# A nanobody against a helical face of an Mrr-like domain

A lysine on one of the target's helices met the starting nanobody in several ways at once: it paired with an aspartate, lay against a methionine and hydrogen-bonded to the CDR3 backbone. The target was a bacterial restriction system protein Mrr-like N-terminal domain-containing protein. All structures and binding outcomes here were computed, not measured.

Target sequence: MTIPDYQTLMLPVLAIAAEGETRVPLVADKIANMVGLTEEEREQMLPSGKQRLLHNRIHWAKFYMTKAGLIKSPKRGLFIATDAGRTLLAKQPTSIDVELLKSYPTFVEFYGAASSGALSIETP

Starting nanobody: EVQLVESGGGVVQPGGSLRLSCAASGFILGVSMMYWYRQAAGIERELIASIFAPGLTRYVDSVKGRFTISRDNSENTMYLQMNSLRAEDTGLYYCAKDTGLGSYRLILRGEGLYWGQGTLVTVSS

Predicted starting complex, target first:
Amino acid sequence: MTIPDYQTLMLPVLAIAAEGETRVPLVADKIANMVGLTEEEREQMLPSGKQRLLHNRIHWAKFYMTKAGLIKSPKRGLFIATDAGRTLLAKQPTSIDVELLKSYPTFVEFYGAASSGALSIETP
Amino acid sequence: EVQLVESGGGVVQPGGSLRLSCAASGFILGVSMMYWYRQAAGIERELIASIFAPGLTRYVDSVKGRFTISRDNSENTMYLQMNSLRAEDTGLYYCAKDTGLGSYRLILRGEGLYWGQGTLVTVSS
Repeated sequence: MTIPDYQTLMLPVLAIAAEGETRVPLVADKIANMVGLTEEEREQMLPSGKQRLLHNRIHWAKFYMTKAGLIKSPKRGLFIATDAGRTLLAKQPTSIDVELLKSYPTFVEFYGAASSGALSIETP
Repeated sequence: EVQLVESGGGVVQPGGSLRLSCAASGFILGVSMMYWYRQAAGIERELIASIFAPGLTRYVDSVKGRFTISRDNSENTMYLQMNSLRAEDTGLYYCAKDTGLGSYRLILRGEGLYWGQGTLVTVSS
């Protein structure tokens, strides 16, 4: 009953986004129920007190997959899987992580330029 | 077209076992959030089990340890293995697929889902 890290969340987040346009709060609700988080765990905050830990990790999962071209945001606060995201899901992967994302050229370009920043910020 | 077809229901004695199947078409079951519901006479459908990914399963307390949800991605089919059956397990069993709409509270009420036709399980007492 711990909150999954952002790489563990990539597959669930993409799978939900492949069903249609979604929002981080809806994705957080579905994932929290699937892993059986208690109300206290769902409300757990980052040390800053400004954002829930689960929401933060979903935002990081979404962000990385956006850089890989697997997710797009047609409107503020909404996101949906792209055709590339749906193609990945059709292969029925058991997980999505940074190593898998490195097979996407746009992600490699982003990650190479910003990887020290991403690694030094925090791992939620 | 999303279609779900349940099978494997039947009559069994208390303590017996059944395996239900849910054959899916029109979507990839192996990357979908899928559910089993049951409905006894005079009662609302209740969510009893869910599966999202390998190792991400949940059960209501009344079936935990007795029922196992699984799937075969090559056959696009979900299963419910029901062991140690009791008279109270009698009812119509439905598989369901998340439409992508609504919160988990809607799912608990049986909303925001595509439904199969159901398969009858009778535990004779």

Numbering ran sequentially along each chain, without an antibody scheme. The lysine was target Lys30, and its binder partners were Asp98, Met33 and Gly102. Nearby, binder Lys97 formed a salt bridge with target Glu19. Each mutant was built on and compared with the reference, the best design up to that point.

## CDR3 and the flanks of CDR2

Under p.Thr99Lys, binding to the target was predicted to be worse. Thr99 in CDR3 had only grazed target Glu19, and the mutant could not be placed reliably. An acid nearby was evidently not enough to make a lysine useful.

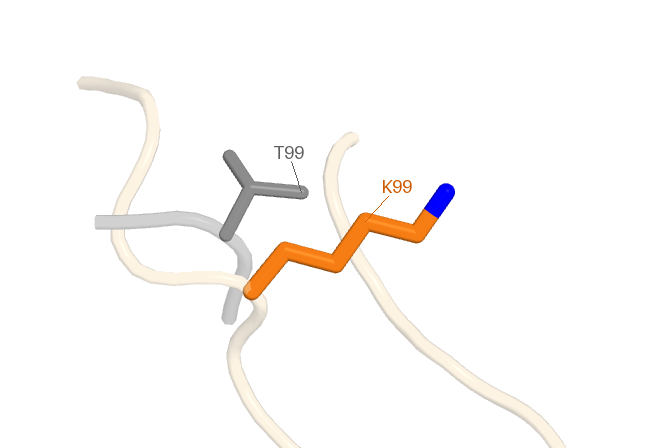
Close-up of p.Thr99Lys, with the old side chain gray and the new one orange; target residues, blue in these views, were too distant to be drawn. Throughout, dashed lines are the polar contacts of just the one model drawn; the discussion ignores those that don't recur across predictions.

With p.Ile51Leu in place, the modelled nanobody engaged the target less well than the reference did. Ile51 in CDR2 had no lasting target contact, and the mutant's pose was uncertain. The β-branched side chain may have supported the neighbouring binder Phe52, which lay against target Pro12, Ala15 and Met34.

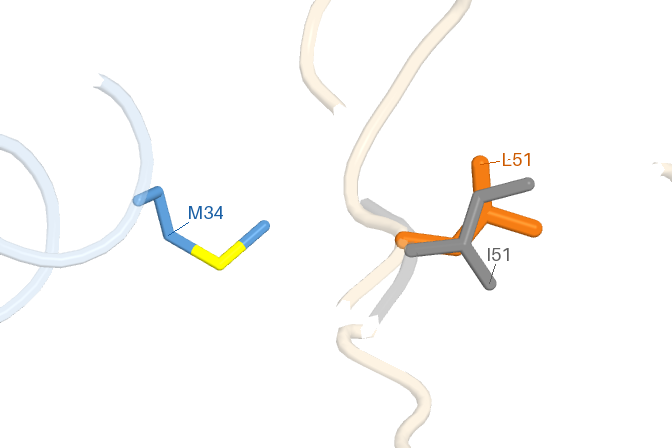
The p.Ile51Leu substitution beside target Met34.

In our computational screen, p.Arg109Asn was predicted to weaken binding. Arg109 in CDR3 had not touched the target consistently, and the mutant gave no dependable complex, so the contacts left the loss unexplained.

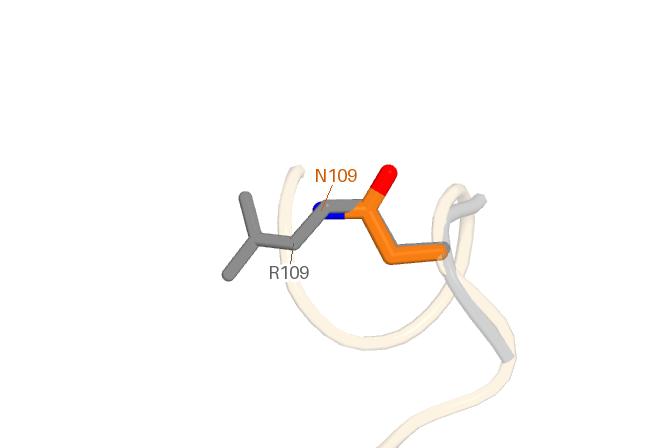
The p.Arg109Asn mutant laid onto the reference pose, with no target residue near enough to draw.

Under p.Arg58Gly, predicted binding was poorer. Arg58 in CDR2 had hydrogen-bonded to the backbone of target Asn33 and rested against target Asn33, Met34 and Gly36. Glycine had no side chain to do either job, a likely reason the mutant found no settled placement. The starting design remained the reference.

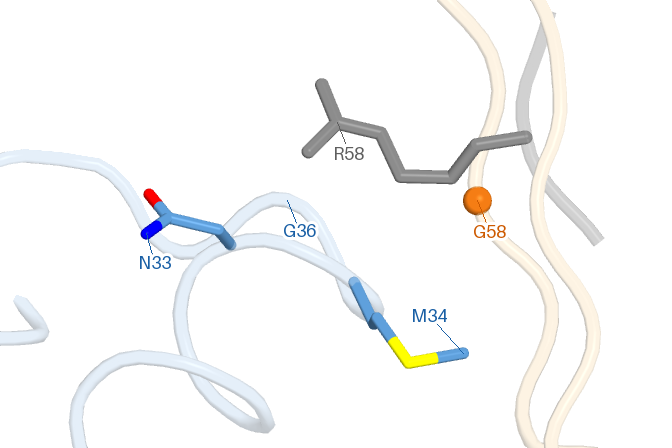
The p.Arg58Gly substitution with target Asn33, Met34 and Gly36.

With p.Gly102Ala in place, the target was predicted to be better engaged, and this mutant became the reference. Both residues made the same backbone hydrogen bond to target Lys30. Alanine allows fewer backbone conformations than glycine, so it may have steadied CDR3 in a shape suited to that bond.

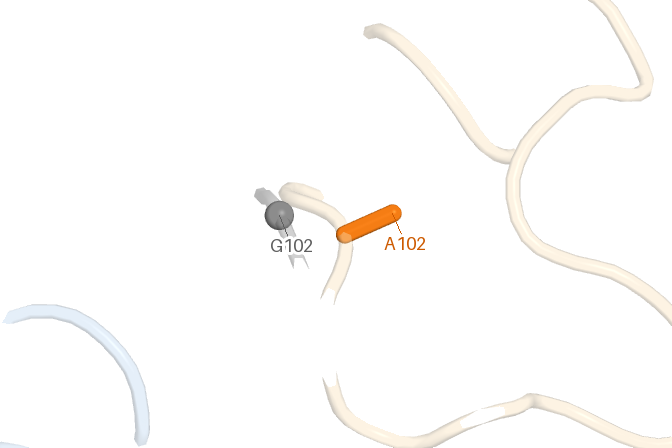
The p.Gly102Ala substitution, with no target residue near enough to draw.

The screen predicted that p.Leu101Arg would strengthen binding greatly, and it was carried forward. Leu101 in CDR3 had lacked a steady partner, whereas arginine brushed target Leu26 and Lys30. Elsewhere, binder Pro54 came to rest on target Pro12. These modest contacts hardly accounted for so large a gain, though a charged side chain may have suited the interface edge better than a hydrophobic one.

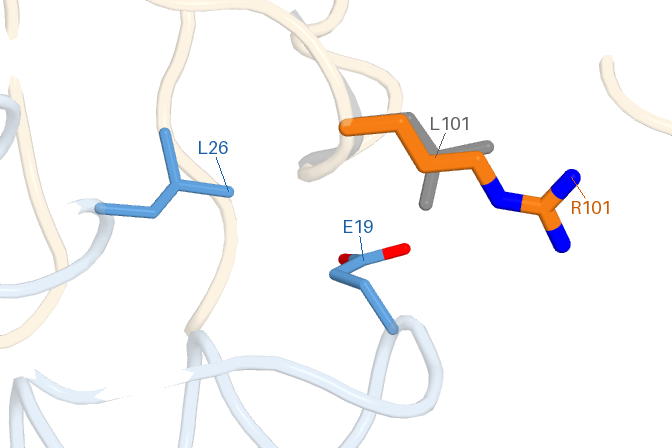
The p.Leu101Arg substitution with target Glu19 and Leu26.

Under p.Gly100Ala, computed binding was far worse. Gly100 in CDR3 had skimmed target Glu19, Leu26 and Lys30, while alanine pressed against target Glu19 and Gly20. Binder Thr99 gained a backbone hydrogen bond to target Lys30, but binder Pro54 left target Pro12. Even a methyl group seemed enough to shift how the nanobody sat.

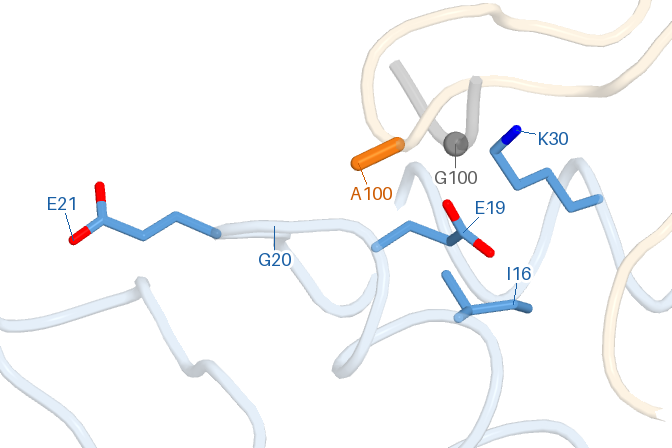
The p.Gly100Ala substitution among target Ile16, Glu19, Gly20, Glu21 and Lys30.

## The loops around target Leu11, Glu19 and Lys30

With p.Pro54Gly and p.Ser103Thr in place together, modelled engagement was better than the reference's, and both were kept. In CDR2, proline's packing against target Pro12 gave way to glycine's light contact with target Leu11 and Thr94, and binder Phe52 lost target Ala15. In CDR3, Thr103 grazed target Leu26 and Asp29 as serine had. The contacts offered no clear cause, and neither substitution could be credited alone.

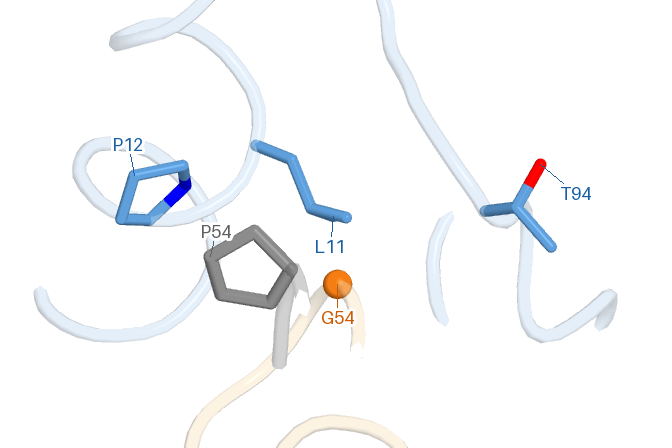
The p.Pro54Gly substitution with target Leu11, Pro12 and Thr94.

In the screen, p.Met33Thr was predicted to weaken binding sharply. Met33 in CDR1 had lain against target Lys30, and the mutant had no trustworthy pose. A flexible methionine can follow the hydrocarbon stem of a lysine, which the short, polar threonine probably could not reach.

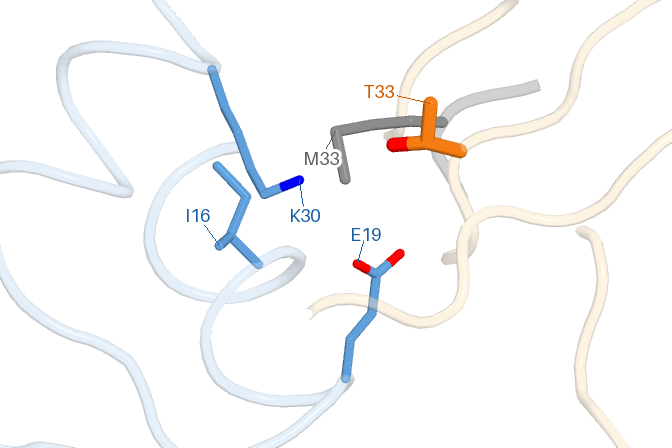
The p.Met33Thr substitution with target Ile16, Glu19 and Lys30.

Under p.Ser32Arg with p.Ala102Asp, binding was expected to be much worse. Ser32 in CDR1 had just reached target Glu19, and binder Ala102 had held the backbone bond to target Lys30. Each new charge looked complementary to its target neighbour, yet no reliable complex emerged. Either larger side chain might have fitted poorly, but their effects could not be separated.

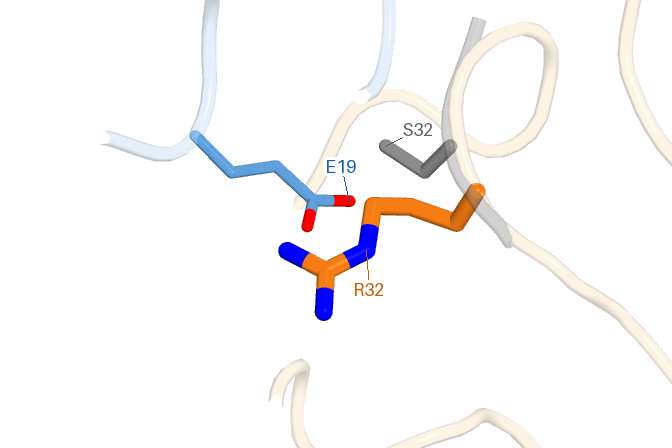
The p.Ser32Arg substitution beside target Glu19.

With p.Ala53Pro in place, the target was predicted to be engaged about as well as by the reference, so alanine stayed. Proline preserved this CDR2 position's contact with target Leu11 and added target Ala15, while binder Arg58 slipped away from target Gly36. The gain and loss may have cancelled.

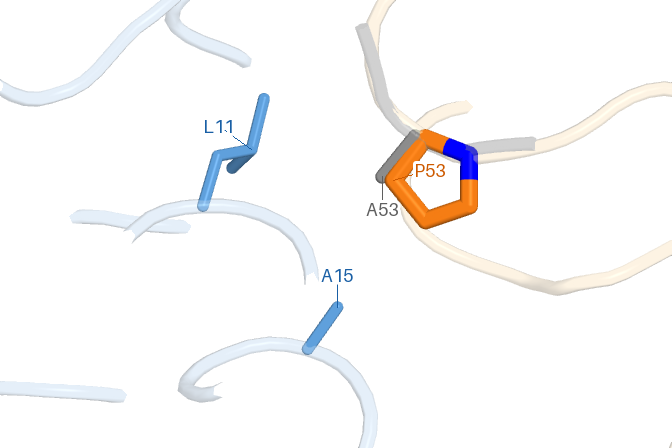
The p.Ala53Pro substitution with target Leu11 and Ala15.

Our screen predicted that p.Asp98Glu with p.Gly100Arg would weaken binding severely. Binder Glu98 kept the salt bridge to target Lys30. Where glycine had made only glancing contact, Arg100 leaned on target Glu19 and Gly20, hydrogen-bonded to the backbone of target Glu21 and used its own backbone to bond to target Lys30. Framework Asn73 also gained a hydrogen bond to target Gln92. The earlier alanine result cast suspicion on bulk at position 100, although a cost from Glu98 could not be excluded.

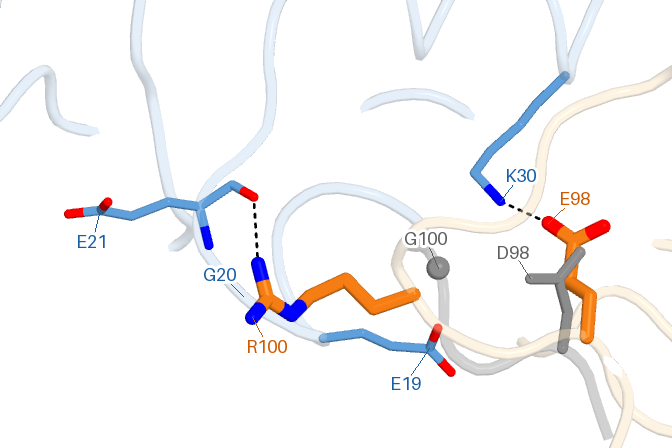
The p.Gly100Arg and p.Asp98Glu substitutions with target Glu19, Gly20, Glu21 and Lys30.

Under p.Gly100Ile, predicted binding was again far worse. Isoleucine also settled against target Glu19 and Gly20. Binder Phe52 regained target Ala15, and the binder Thr99 backbone bonded to target Lys30. However, binder Asp98 came close to the like charge of target Glu19, and binder Arg58 lost its hydrogen bond to target Asn33. The shared pattern suggested that CDR3 needed glycine's small size or backbone freedom here.

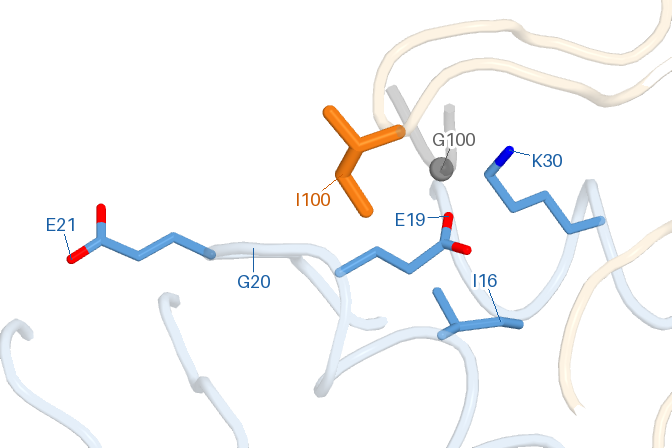
The p.Gly100Ile substitution among target Ile16, Glu19, Gly20, Glu21 and Lys30.

## The nonpolar surfaces at target Met34 and Leu89

With p.Leu56Trp in place, computed engagement improved, and the mutant became the reference. Leu56 in CDR2 had covered target Met34 and Val35. Tryptophan kept both and extended to target Thr8, so its broad ring probably buried more of this largely nonpolar patch.

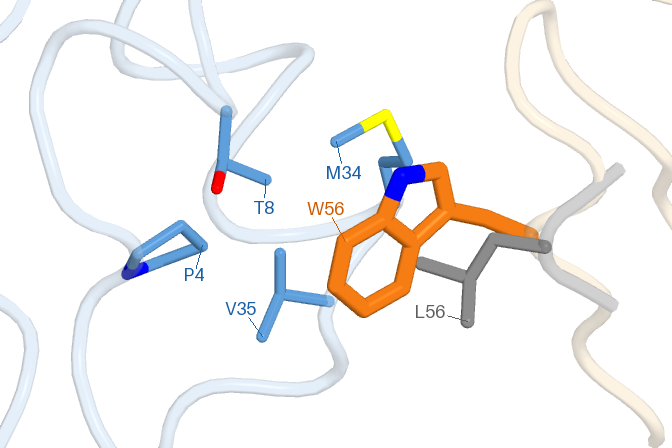
The p.Leu56Trp substitution with target Pro4, Thr8, Met34 and Val35.

In the screen, p.Val31Ile was predicted to leave binding essentially unchanged, and valine was retained. Both side chains rested on target Leu89 from CDR1, and the extra carbon found no new partner.

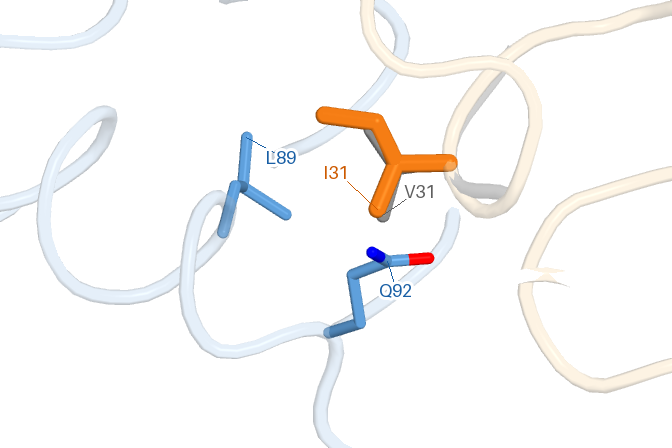
The p.Val31Ile substitution with target Leu89 and Gln92.

Under p.Gly54Asp, modelled binding was much poorer. Binder Gly54 had sat lightly by target Leu11 and Thr94, and the mutant could not be positioned with confidence. A carboxylate there would probably have had to shed water beside nonpolar residues, a cost that neither glycine nor proline carried.

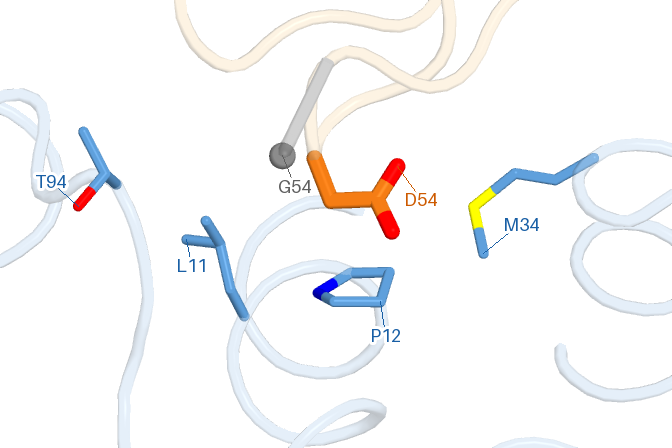
The p.Gly54Asp mutant laid onto the reference pose, with target Leu11, Pro12, Met34 and Thr94.

With p.Gly54Pro and p.Arg58Lys in place, predicted engagement roughly matched the reference's, and neither was adopted. Proline exchanged glycine's light contacts for target Pro12. Lysine kept arginine's bond to the target Asn33 backbone and its contact with target Met34, but not with target Gly36. Binder Ser50 gained target Met34 and binder Phe52 gained target Pro12 and Ala15, while binder Met33 lost target Ile16 and Lys30. Closer packing by CDR2 may have offset looser packing by CDR1.

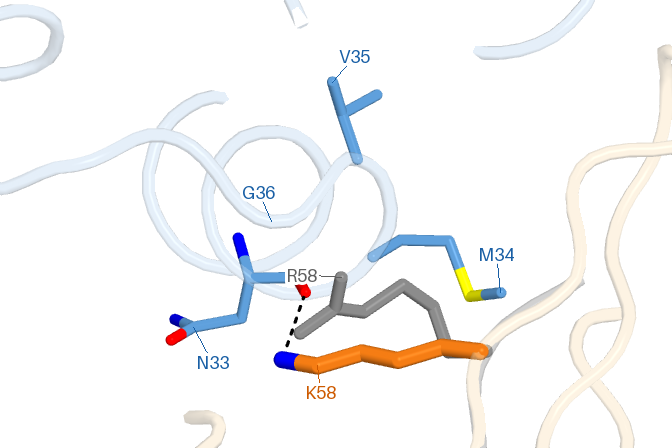
The p.Arg58Lys substitution with target Asn33, Met34, Val35 and Gly36.

## The whole interface

The best design carried p.Pro54Gly, p.Leu56Trp, p.Leu101Arg, p.Gly102Ala and p.Ser103Thr. It was predicted to bind far better than the start, with a confidently modelled interface.

Final nanobody: EVQLVESGGGVVQPGGSLRLSCAASGFILGVSMMYWYRQAAGIERELIASIFAGGWTRYVDSVKGRFTISRDNSENTMYLQMNSLRAEDTGLYYCAKDTGRATYRLILRGEGLYWGQGTLVTVSS

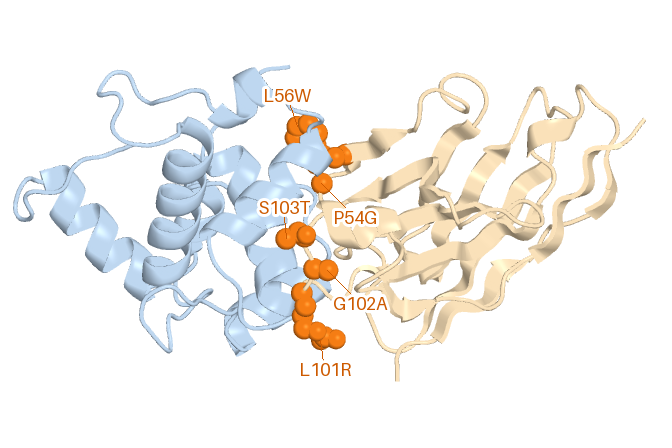
The final complex, with the target pale blue, the binder pale orange and side chains that differ from the start as orange spheres.

The predictions favored a binder that met target Glu19 with a base, Lys97, and target Lys30 with an acid, Asp98, while the long, nonpolar Met33 lay against target Ile16 and Lys30. In CDR3 they preferred glycine at 100, arginine at 101 and alanine at 102, with Tyr104 reaching target Asp29 and Asn33.

In CDR2, the favored arrangement placed the aromatic Phe52 and Trp56 over target Met34, a compact residue at 53 against target Leu11, and a long hydrogen-bond donor at 58 toward the target Asn33 backbone. Binder Ile28, Val31 and Asn73 covered the patch formed by target Leu89, Ala90 and Gln92.

The predictions disfavored shortening binder Met33 to threonine, removing the side chain at 58, and placing an acid at 54 or lysine at 99. They also went against Arg32 combined with Asp102, and against the replacements tried for Ile51 and Arg109, which had no steady target contacts. Most consistently, every mutant with a side chain at binder position 100 was predicted to bind far worse, despite the contacts it added.